Student: The target is glutathione transferase from Acanthoscelides obtectus: MAPSYKVTYFDLNALGEPIRVLLSYGSLEFEDVRIKYKDWPDLKPKMPYGQLPILECDGKVAHQHIAICRYLAKKVKLTGKDDWEDLTIDATVETVNDLRIKVAQFYYEHDGTLRKKLQETLMNETIPYYIGKLEAQAKENGGYLALPKVNR

The starting minibinder is: MDFIDAILDGAIVGVLAIKSKPKDVLKAYEDLIDSIVKHPDDFEITFEKYEELLEEVKKAREQ

Co-folded model of the target and the binder:
Amino acid sequence: MAPSYKVTYFDLNALGEPIRVLLSYGSLEFEDVRIKYKDWPDLKPKMPYGQLPILECDGKVAHQHIAICRYLAKKVKLTGKDDWEDLTIDATVETVNDLRIKVAQFYYEHDGTLRKKLQETLMNETIPYYIGKLEAQAKENGGYLALPKVNR
Amino acid sequence: MDFIDAILDGAIVGVLAIKSKPKDVLKAYEDLIDSIVKHPDDFEITFEKYEELLEEVKKAREQ
Repeated sequence: MAPSYKVTYFDLNALGEPIRVLLSYGSLEFEDVRIKYKDWPDLKPKMPYGQLPILECDGKVAHQHIAICRYLAKKVKLTGKDDWEDLTIDATVETVNDLRIKVAQFYYEHDGTLRKKLQETLMNETIPYYIGKLEAQAKENGGYLALPKVNR
Repeated sequence: MDFIDAILDGAIVGVLAIKSKPKDVLKAYEDLIDSIVKHPDDFEITFEKYEELLEEVKKAREQ
């Protein structure tokens, strides 16, 4: 009997969330729990680290979006062809996540002077730098950045 | 984790799934990130840019 999964995440768009896409691609049975933003403050303290998404299976709870996607990609056999390709995929994922972290640092900064400086650095330096590097990498790789072919 | 974090996470994964035409997808991603940084309190424009990104990802996957 295949494990029954439960995914809890925000209701952003039915097919835009990769955990749900990976579960469906692998024909894995899952319960799709979608949280509205207005309900999140009451639910946040009940989460393992106060964050979404979470993936539940057989009484076990996993968190961390990228880690869950790596787990599911392996389970549905969508990893790279060898260890070096897997490393390259992981490195690209962590690189894109680095930009996300810098944006979050700005967004959550409460000191107005520091926040303004973070904003200026992001707009003038960080965003153009990362977008440019990612575009160059994708051109070198024939249009792919990191994830294995989902539709082959 | 707030709504904005979910948007940022979803956008990253969408970008990583592109198969072709990365320039169009990366431009939509850049526009989303720019909107968050320029207008951090305007969730309507943020969600609009997120939906635009998802549409570009959908087009790129259909190629």

Tutor: Every structure and binding outcome here is a computer prediction rather than a measurement.

Student: The first trial is I12V+V15F+A17M, in the binder's first helix. Ile12 touches the target's Val96 and Arg100, while Val15 and Ala17 only graze its Leu145 and Leu147, respectively. What happens?

Tutor: The trio is predicted to improve binding and becomes the incumbent, the design to beat. Val12 keeps the old contacts and adds the target's Ile66 and Asn97, Phe15 lies against Val96 and Leu145, and Met17 reaches Pro18 and Val21. Larger nonpolar groups at 15 and 17 probably fill spare room, though no substitution can be credited alone.

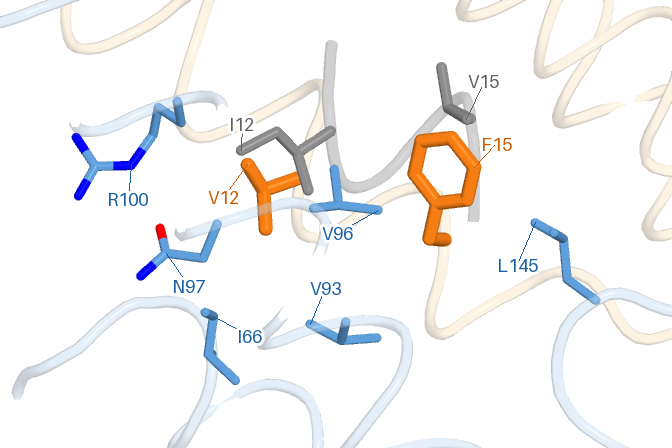
I12V and V15F near target Ile66, Val96, Arg100 and Leu145, with old side chains gray, new ones orange and target residues blue. The close-ups each come from a single predicted structure, whose polar contacts are dashed; the text goes by what most predictions agree on, which may be fewer bonds.

Student: What about S20G+E30R? Loop residue Ser20 touches the target's Tyr144, and Glu30, in helix two, meets its Ile131 close to Glu135.

Tutor: This pair is expected to help, and it is carried forward. Gly20 only brushes Tyr144, while Arg30 lies along target Ile127 and Ile131. Removing a negative charge near Glu135 may relieve repulsion, although glycine's flexibility could also suit the loop.

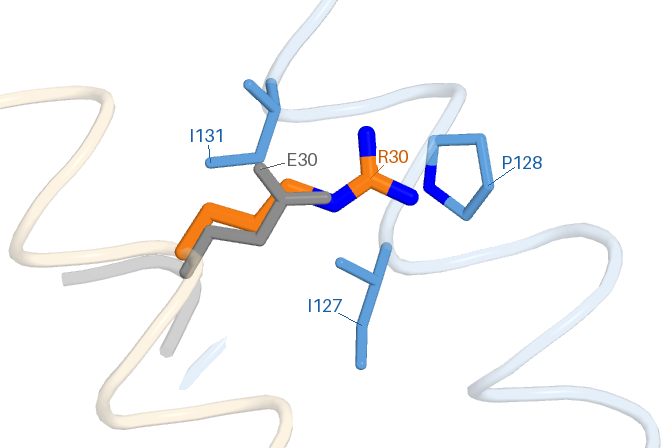
E30R beside target Ile127, Pro128 and Ile131.

Student: And F15R, where the binder's phenyl ring rests on target Val96 and Leu145?

Tutor: It is predicted to impair binding severely, so Phe15 stays. The variant has no reliable placement on the target. Presumably this greasy patch cannot compensate for pulling a charged group out of water.

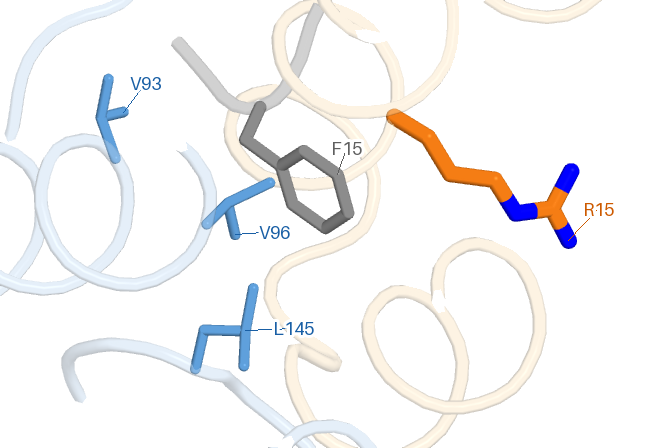
F15R overlaid on the incumbent's position, near target Val93, Val96 and Leu145.

Student: D5Q+A6I changes helix one. Asp5 lies against target Tyr108 and hydrogen-bonds to it, and Ala6 touches target Leu12. How does that fare?

Tutor: Together they are expected to hurt greatly and are dropped. No trustworthy complex emerges, so there are no new contacts to read. Glutamine might disturb the hydrogen bond, or isoleucine might crowd a spot that suits alanine.

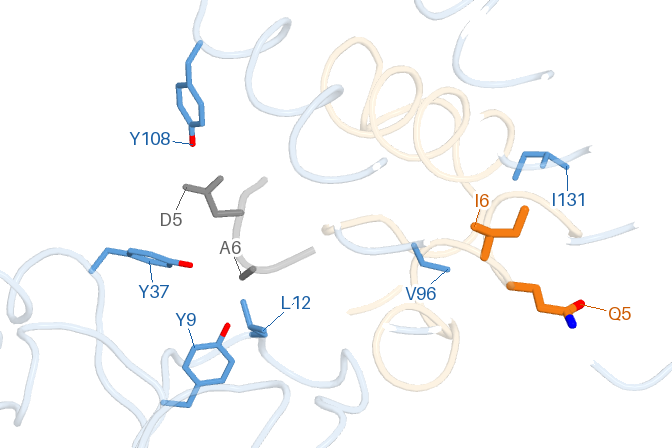
D5Q and A6I overlaid on the incumbent's position, near target Tyr9, Leu12, Tyr37 and Tyr108.

Student: What of L16G+K21A? Leu16, in helix one, contacts target Cys69 and Val93, and loop residue Lys21 contacts target Gly143 and Tyr144.

Tutor: The prediction is impaired binding, and the incumbent stands. Gly16 merely skims the target's Ile89 and Val93, and Ala21 its Leu145. Both lose contact surface, and glycine also tends to destabilize helices, so either could contribute.

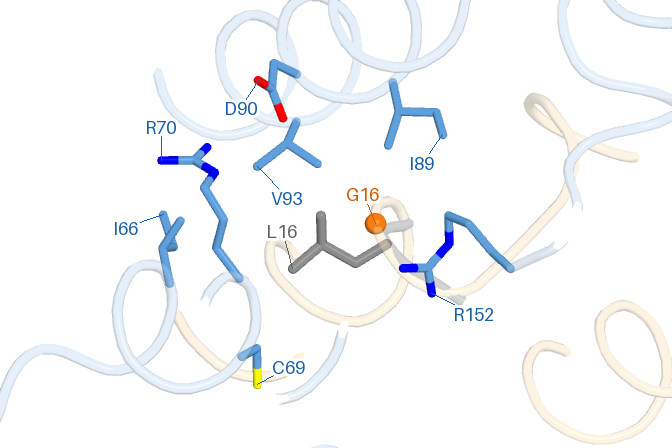
L16G among target Cys69, Arg70, Ile89 and Val93.

Student: Now I4V+L8D+D34E. In helix one, Ile4 touches target Tyr107, and Leu8 touches target Arg100 and Val103. In helix two, Asp34 grazes target Met123 and Ile127.

Tutor: This set is expected to hurt badly and is discarded. The binder shifts, Val4 and Asp8 have no lasting contacts, and its Asp5 loses the hydrogen bond to target Tyr108, although Glu34 sits closer against Met123 and Ile127. I suspect the charge placed beside Val103, but the trial doesn't isolate it.

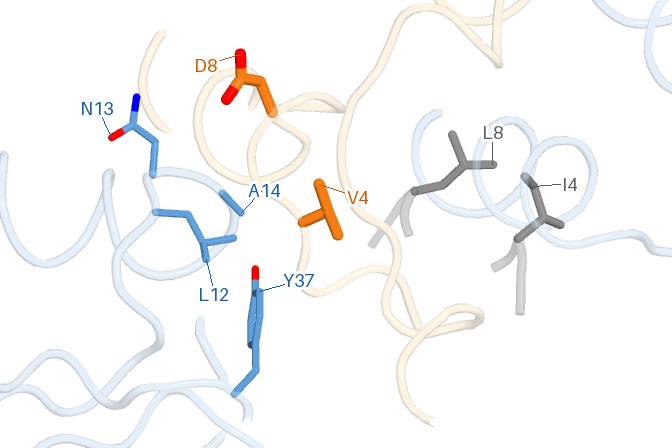
I4V and L8D near target Leu12, Asn13, Ala14 and Tyr37, with the old binder overlaid on the new position.

Student: What does L8Q do alone, given Leu8's contacts with target Arg100 and Val103?

Tutor: Even this uncharged replacement is predicted to impair binding sharply, leaving no dependable bound arrangement. Leu8 stays. Valine and the hydrocarbon stretch of arginine apparently offer a surface that suits leucine much better than a polar amide.

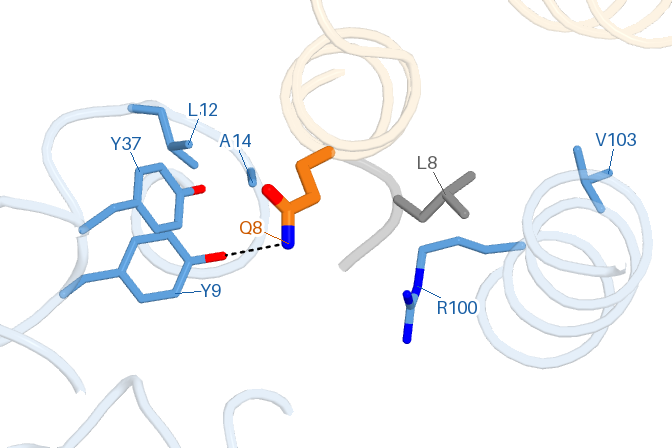
L8Q shown with target Tyr9, Leu12, Arg100 and Val103.

Student: How about K19I+D34E? Loop residue Lys19 touches target Leu78, and Asp34 has only its faint contact with target Met123 and Ile127.

Tutor: The pair is expected to hurt, so neither is kept. Ile19 meets target Leu147 instead, and Glu34 settles against Met123 and Ile127. Meanwhile the binder's Phe47 and Tyr50 lose target Leu15, and its Arg30 loses Ile127. Local gains may be outweighed by losses elsewhere.

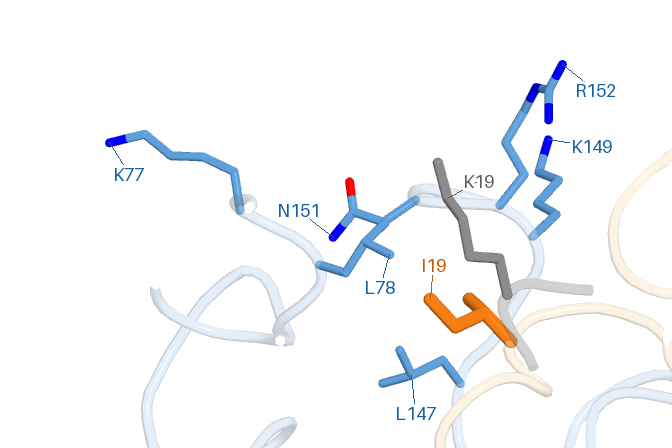
K19I near target Leu78, Leu147, Lys149 and Arg152.

Student: P22Q alters the start of helix two, where proline nestles against target Ala138, Tyr144 and Leu145. What is the result?

Tutor: It is predicted to impair binding, and proline remains. Gln22 hydrogen-bonds with the backbone of target Gly143 and Leu145, yet gives up Ala138. Proline's rigid ring probably both fits this niche and starts the helix well, which the added hydrogen bonds may not repay.

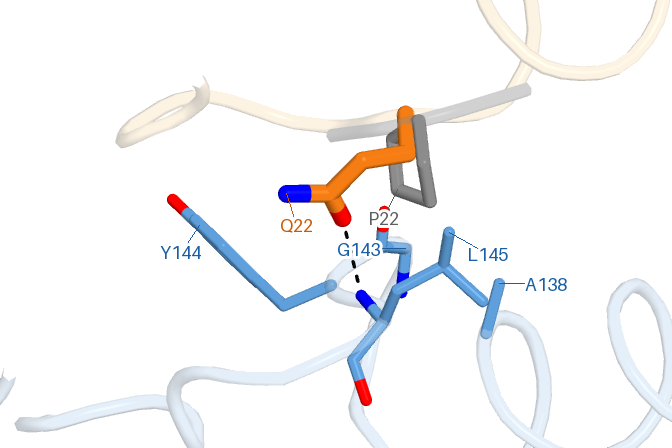
P22Q beside target Ala138, Gly143, Tyr144 and Leu145.

Student: And G14L? The binder's Gly14, in helix one, has no consistent contact with the target.

Tutor: Leucine there is predicted to improve binding, giving a new incumbent. It reaches the target's Pro18. The likely benefit is covering an unused nonpolar surface, perhaps with a steadier helix as well.

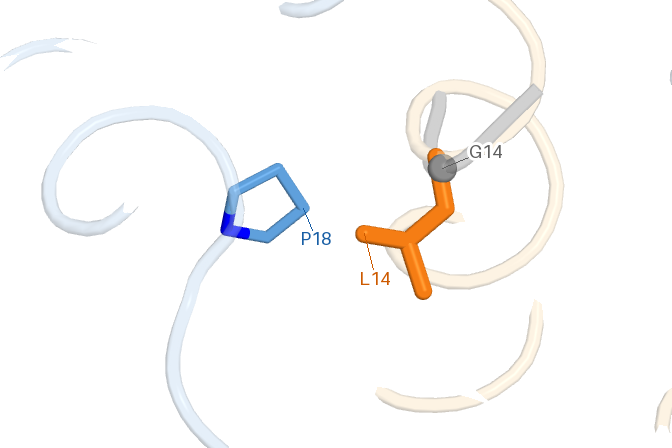
G14L next to target Pro18.

Student: What about K19E, reversing the charge of the loop lysine that touches target Leu78?

Tutor: That is expected to hurt, so Lys19 is retained. Glu19 forms a salt bridge with target Arg152, but the binder's Val13 loses target His65 and Ile66, and its Leu14 loses Pro18. The ion pair may come at the cost of seating helix one well.

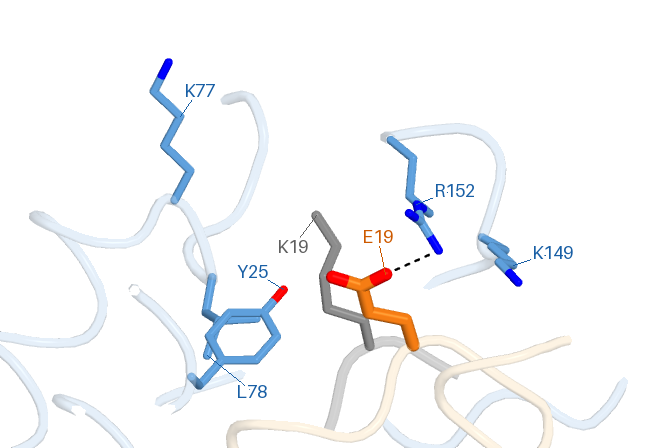
K19E near target Tyr25, Leu78, Lys149 and Arg152.

Student: L8F puts an aromatic ring where Leu8 meets target Arg100 and Val103. How does it do?

Tutor: The predicted impairment of binding is large, and it is rejected. Phe8 touches the same residues, while the binder's Asp5 lies less closely against target Tyr108 and its Leu16 loses Arg70. Those changes hardly explain so big a drop. Together with the polar variants, it suggests that the site needs leucine's shape as well as its hydrophobicity.

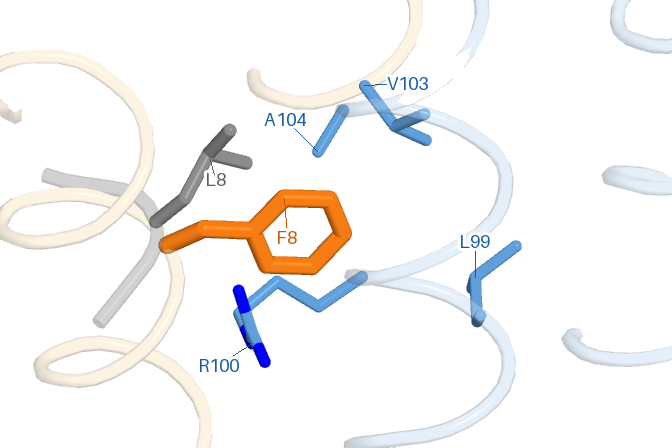
L8F among target Leu99, Arg100, Val103 and Ala104.

Student: Consider I4V+V12I+F47L. Ile4 touches target Tyr107, and Val12 touches target Val96, Asn97 and Arg100. Phe47, in helix three, touches target Ala14 and Leu15.

Tutor: These are expected to hurt, and the incumbent holds. Val4 keeps Tyr107, Ile12 adds target Ile66, and Leu47 keeps Ala14 but loses Leu15. The smaller side chains at 4 and 47 may cover less surface, though the three effects cannot be separated.

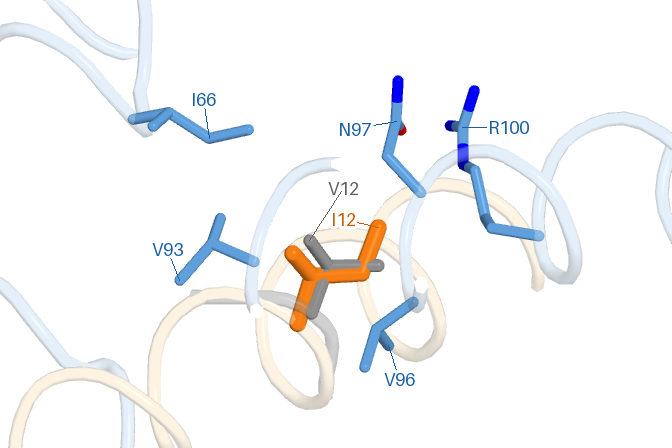
V12I among target Ile66, Val96, Asn97 and Arg100.

Student: What happens with D5N+L8F? Asp5 hydrogen-bonds to target Tyr108, and Leu8 sits against target Arg100 and Val103.

Tutor: The combination is predicted to impair binding heavily and is set aside. Asn5 preserves the hydrogen bond, and Phe8 additionally reaches target Ala104. Since L8F alone carries a large penalty, the ring is a sufficient explanation, and we learn little about asparagine.

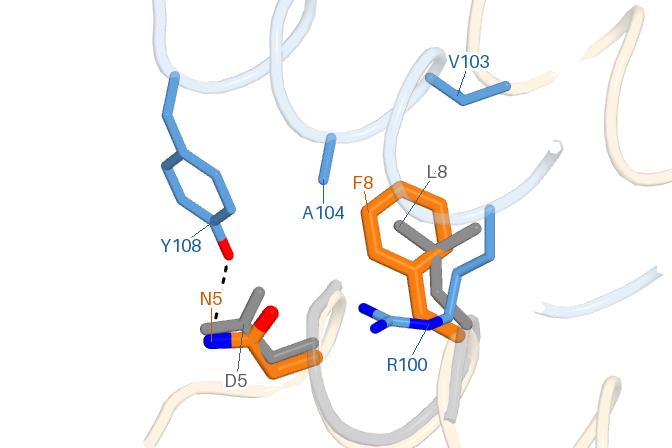
D5N and L8F near target Arg100, Val103, Ala104 and Tyr108.

Student: And R61L, near the end of helix three, where arginine lies against target Tyr25 and Leu78?

Tutor: This is expected to help, and it joins the incumbent. Leu61 keeps both partners, which plausibly prefer a nonpolar neighbor to a charged one. The binder's Lys19 also gains a hydrogen bond to Tyr25 and its Ile7 reaches target Ala14, so some benefit may be indirect.

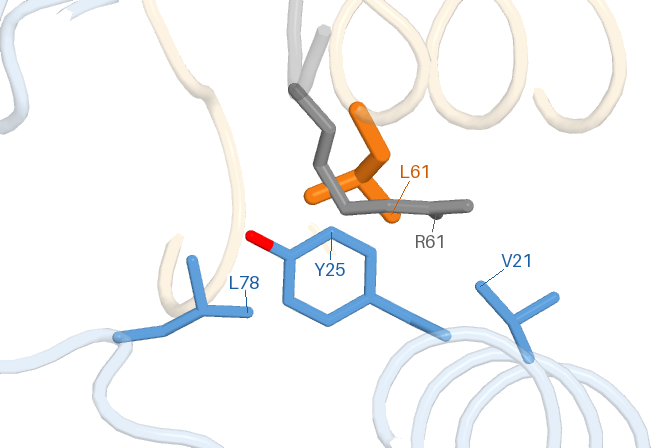
R61L beside target Val21, Tyr25 and Leu78.

Student: What does I7V do to that helix-one residue touching target Ala14?

Tutor: Predicted binding is essentially unchanged, so Ile7 stays. Val7 no longer holds a contact, while the binder's Asp2 gains a hydrogen bond to target Tyr107. Either the Ala14 contact matters little or the changes offset each other.

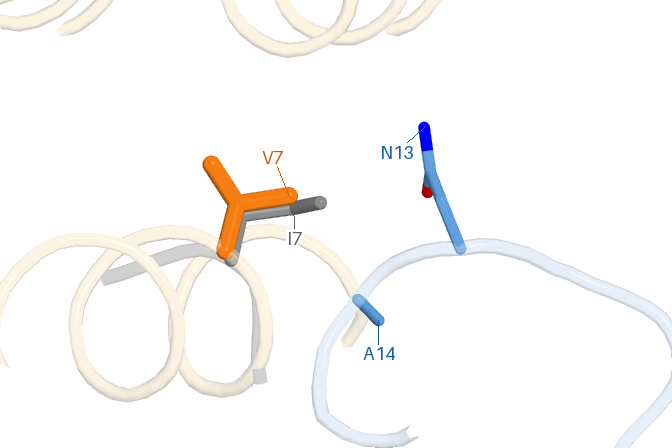
I7V near target Asn13 and Ala14.

Student: How about D34I, where helix two's aspartate grazes target Met123 and Ile127?

Tutor: It is expected to make little difference and isn't adopted. Ile34 makes fuller contact with both, but the binder's Arg30 loses Ile127. The two positions may simply be trading the same surface.

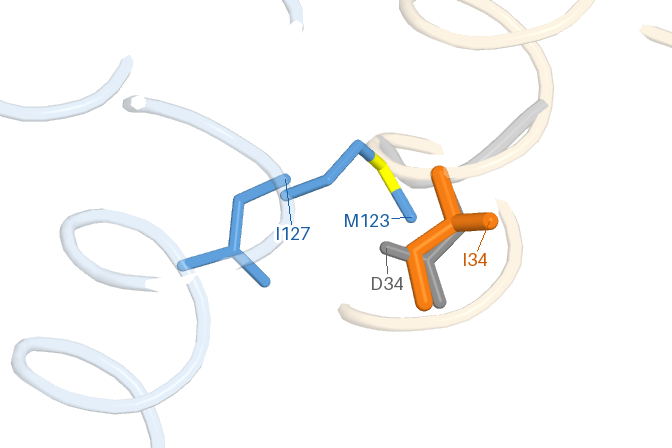
D34I beside target Met123 and Ile127.

Student: What about Y29F+L54K? Tyr29, in helix two, touches target Val96, Leu99 and Ile131, and Leu54, in helix three, touches target Glu17.

Tutor: The pair is predicted to impair binding and is left out. Phe29 keeps the same partners, while Lys54 only brushes target Ala14 and Glu17, with no salt bridge. Losing leucine's contact may be the cost, though the missing tyrosine hydroxyl could matter too.

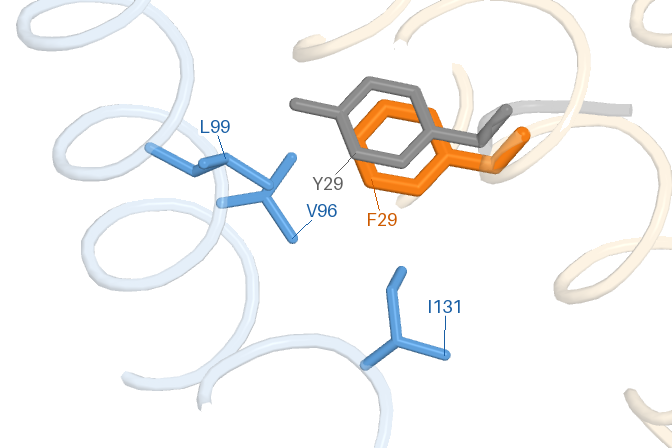
Y29F among target Val96, Leu99 and Ile131.

Student: Which design comes out best overall?

Tutor: The incumbent carrying I12V+G14L+V15F+A17M+S20G+E30R+R61L, which is predicted to bind far better than the start, with a confidently modelled interface. Its sequence is: MDFIDAILDGAVVLFLMIKGKPKDVLKAYRDLIDSIVKHPDDFEITFEKYEELLEEVKKALEQ

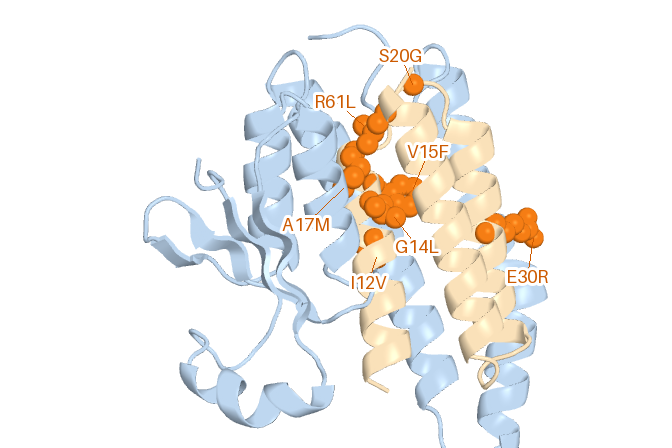
The whole final complex, with the target pale blue, the binder pale orange and side chains that differ from the start as orange spheres.

Student: So what does this target want from a binder?

Tutor: The predictions favor a well-fitted, largely nonpolar first helix. The clearest preferences are Leu8 against the target's Arg100 and Val103, Phe15 against its Val96 and Leu145, and Leu14 on its Pro18. The binder's Val12, Leu16 and Met17 extend that face, though they are tested only in combinations. Its Asp5 and Asp9 add polar links to target Tyr108 and Arg100.

Elsewhere, the predictions favor Pro22 near target Ala138, Lys19 in the loop, and Leu61 against target Tyr25 and Leu78. Gly20 and Arg30 are favored as a pair, possibly because that removes an acid near target Glu135. Binder positions 7 and 34 look more forgiving.

They disfavor a polar or aromatic residue at binder position 8, arginine at 15, and isoleucine or glutamate at 19, the isoleucine being seen only alongside D34E. They also warn against chasing a hydrogen bond or salt bridge at the expense of a close nonpolar fit.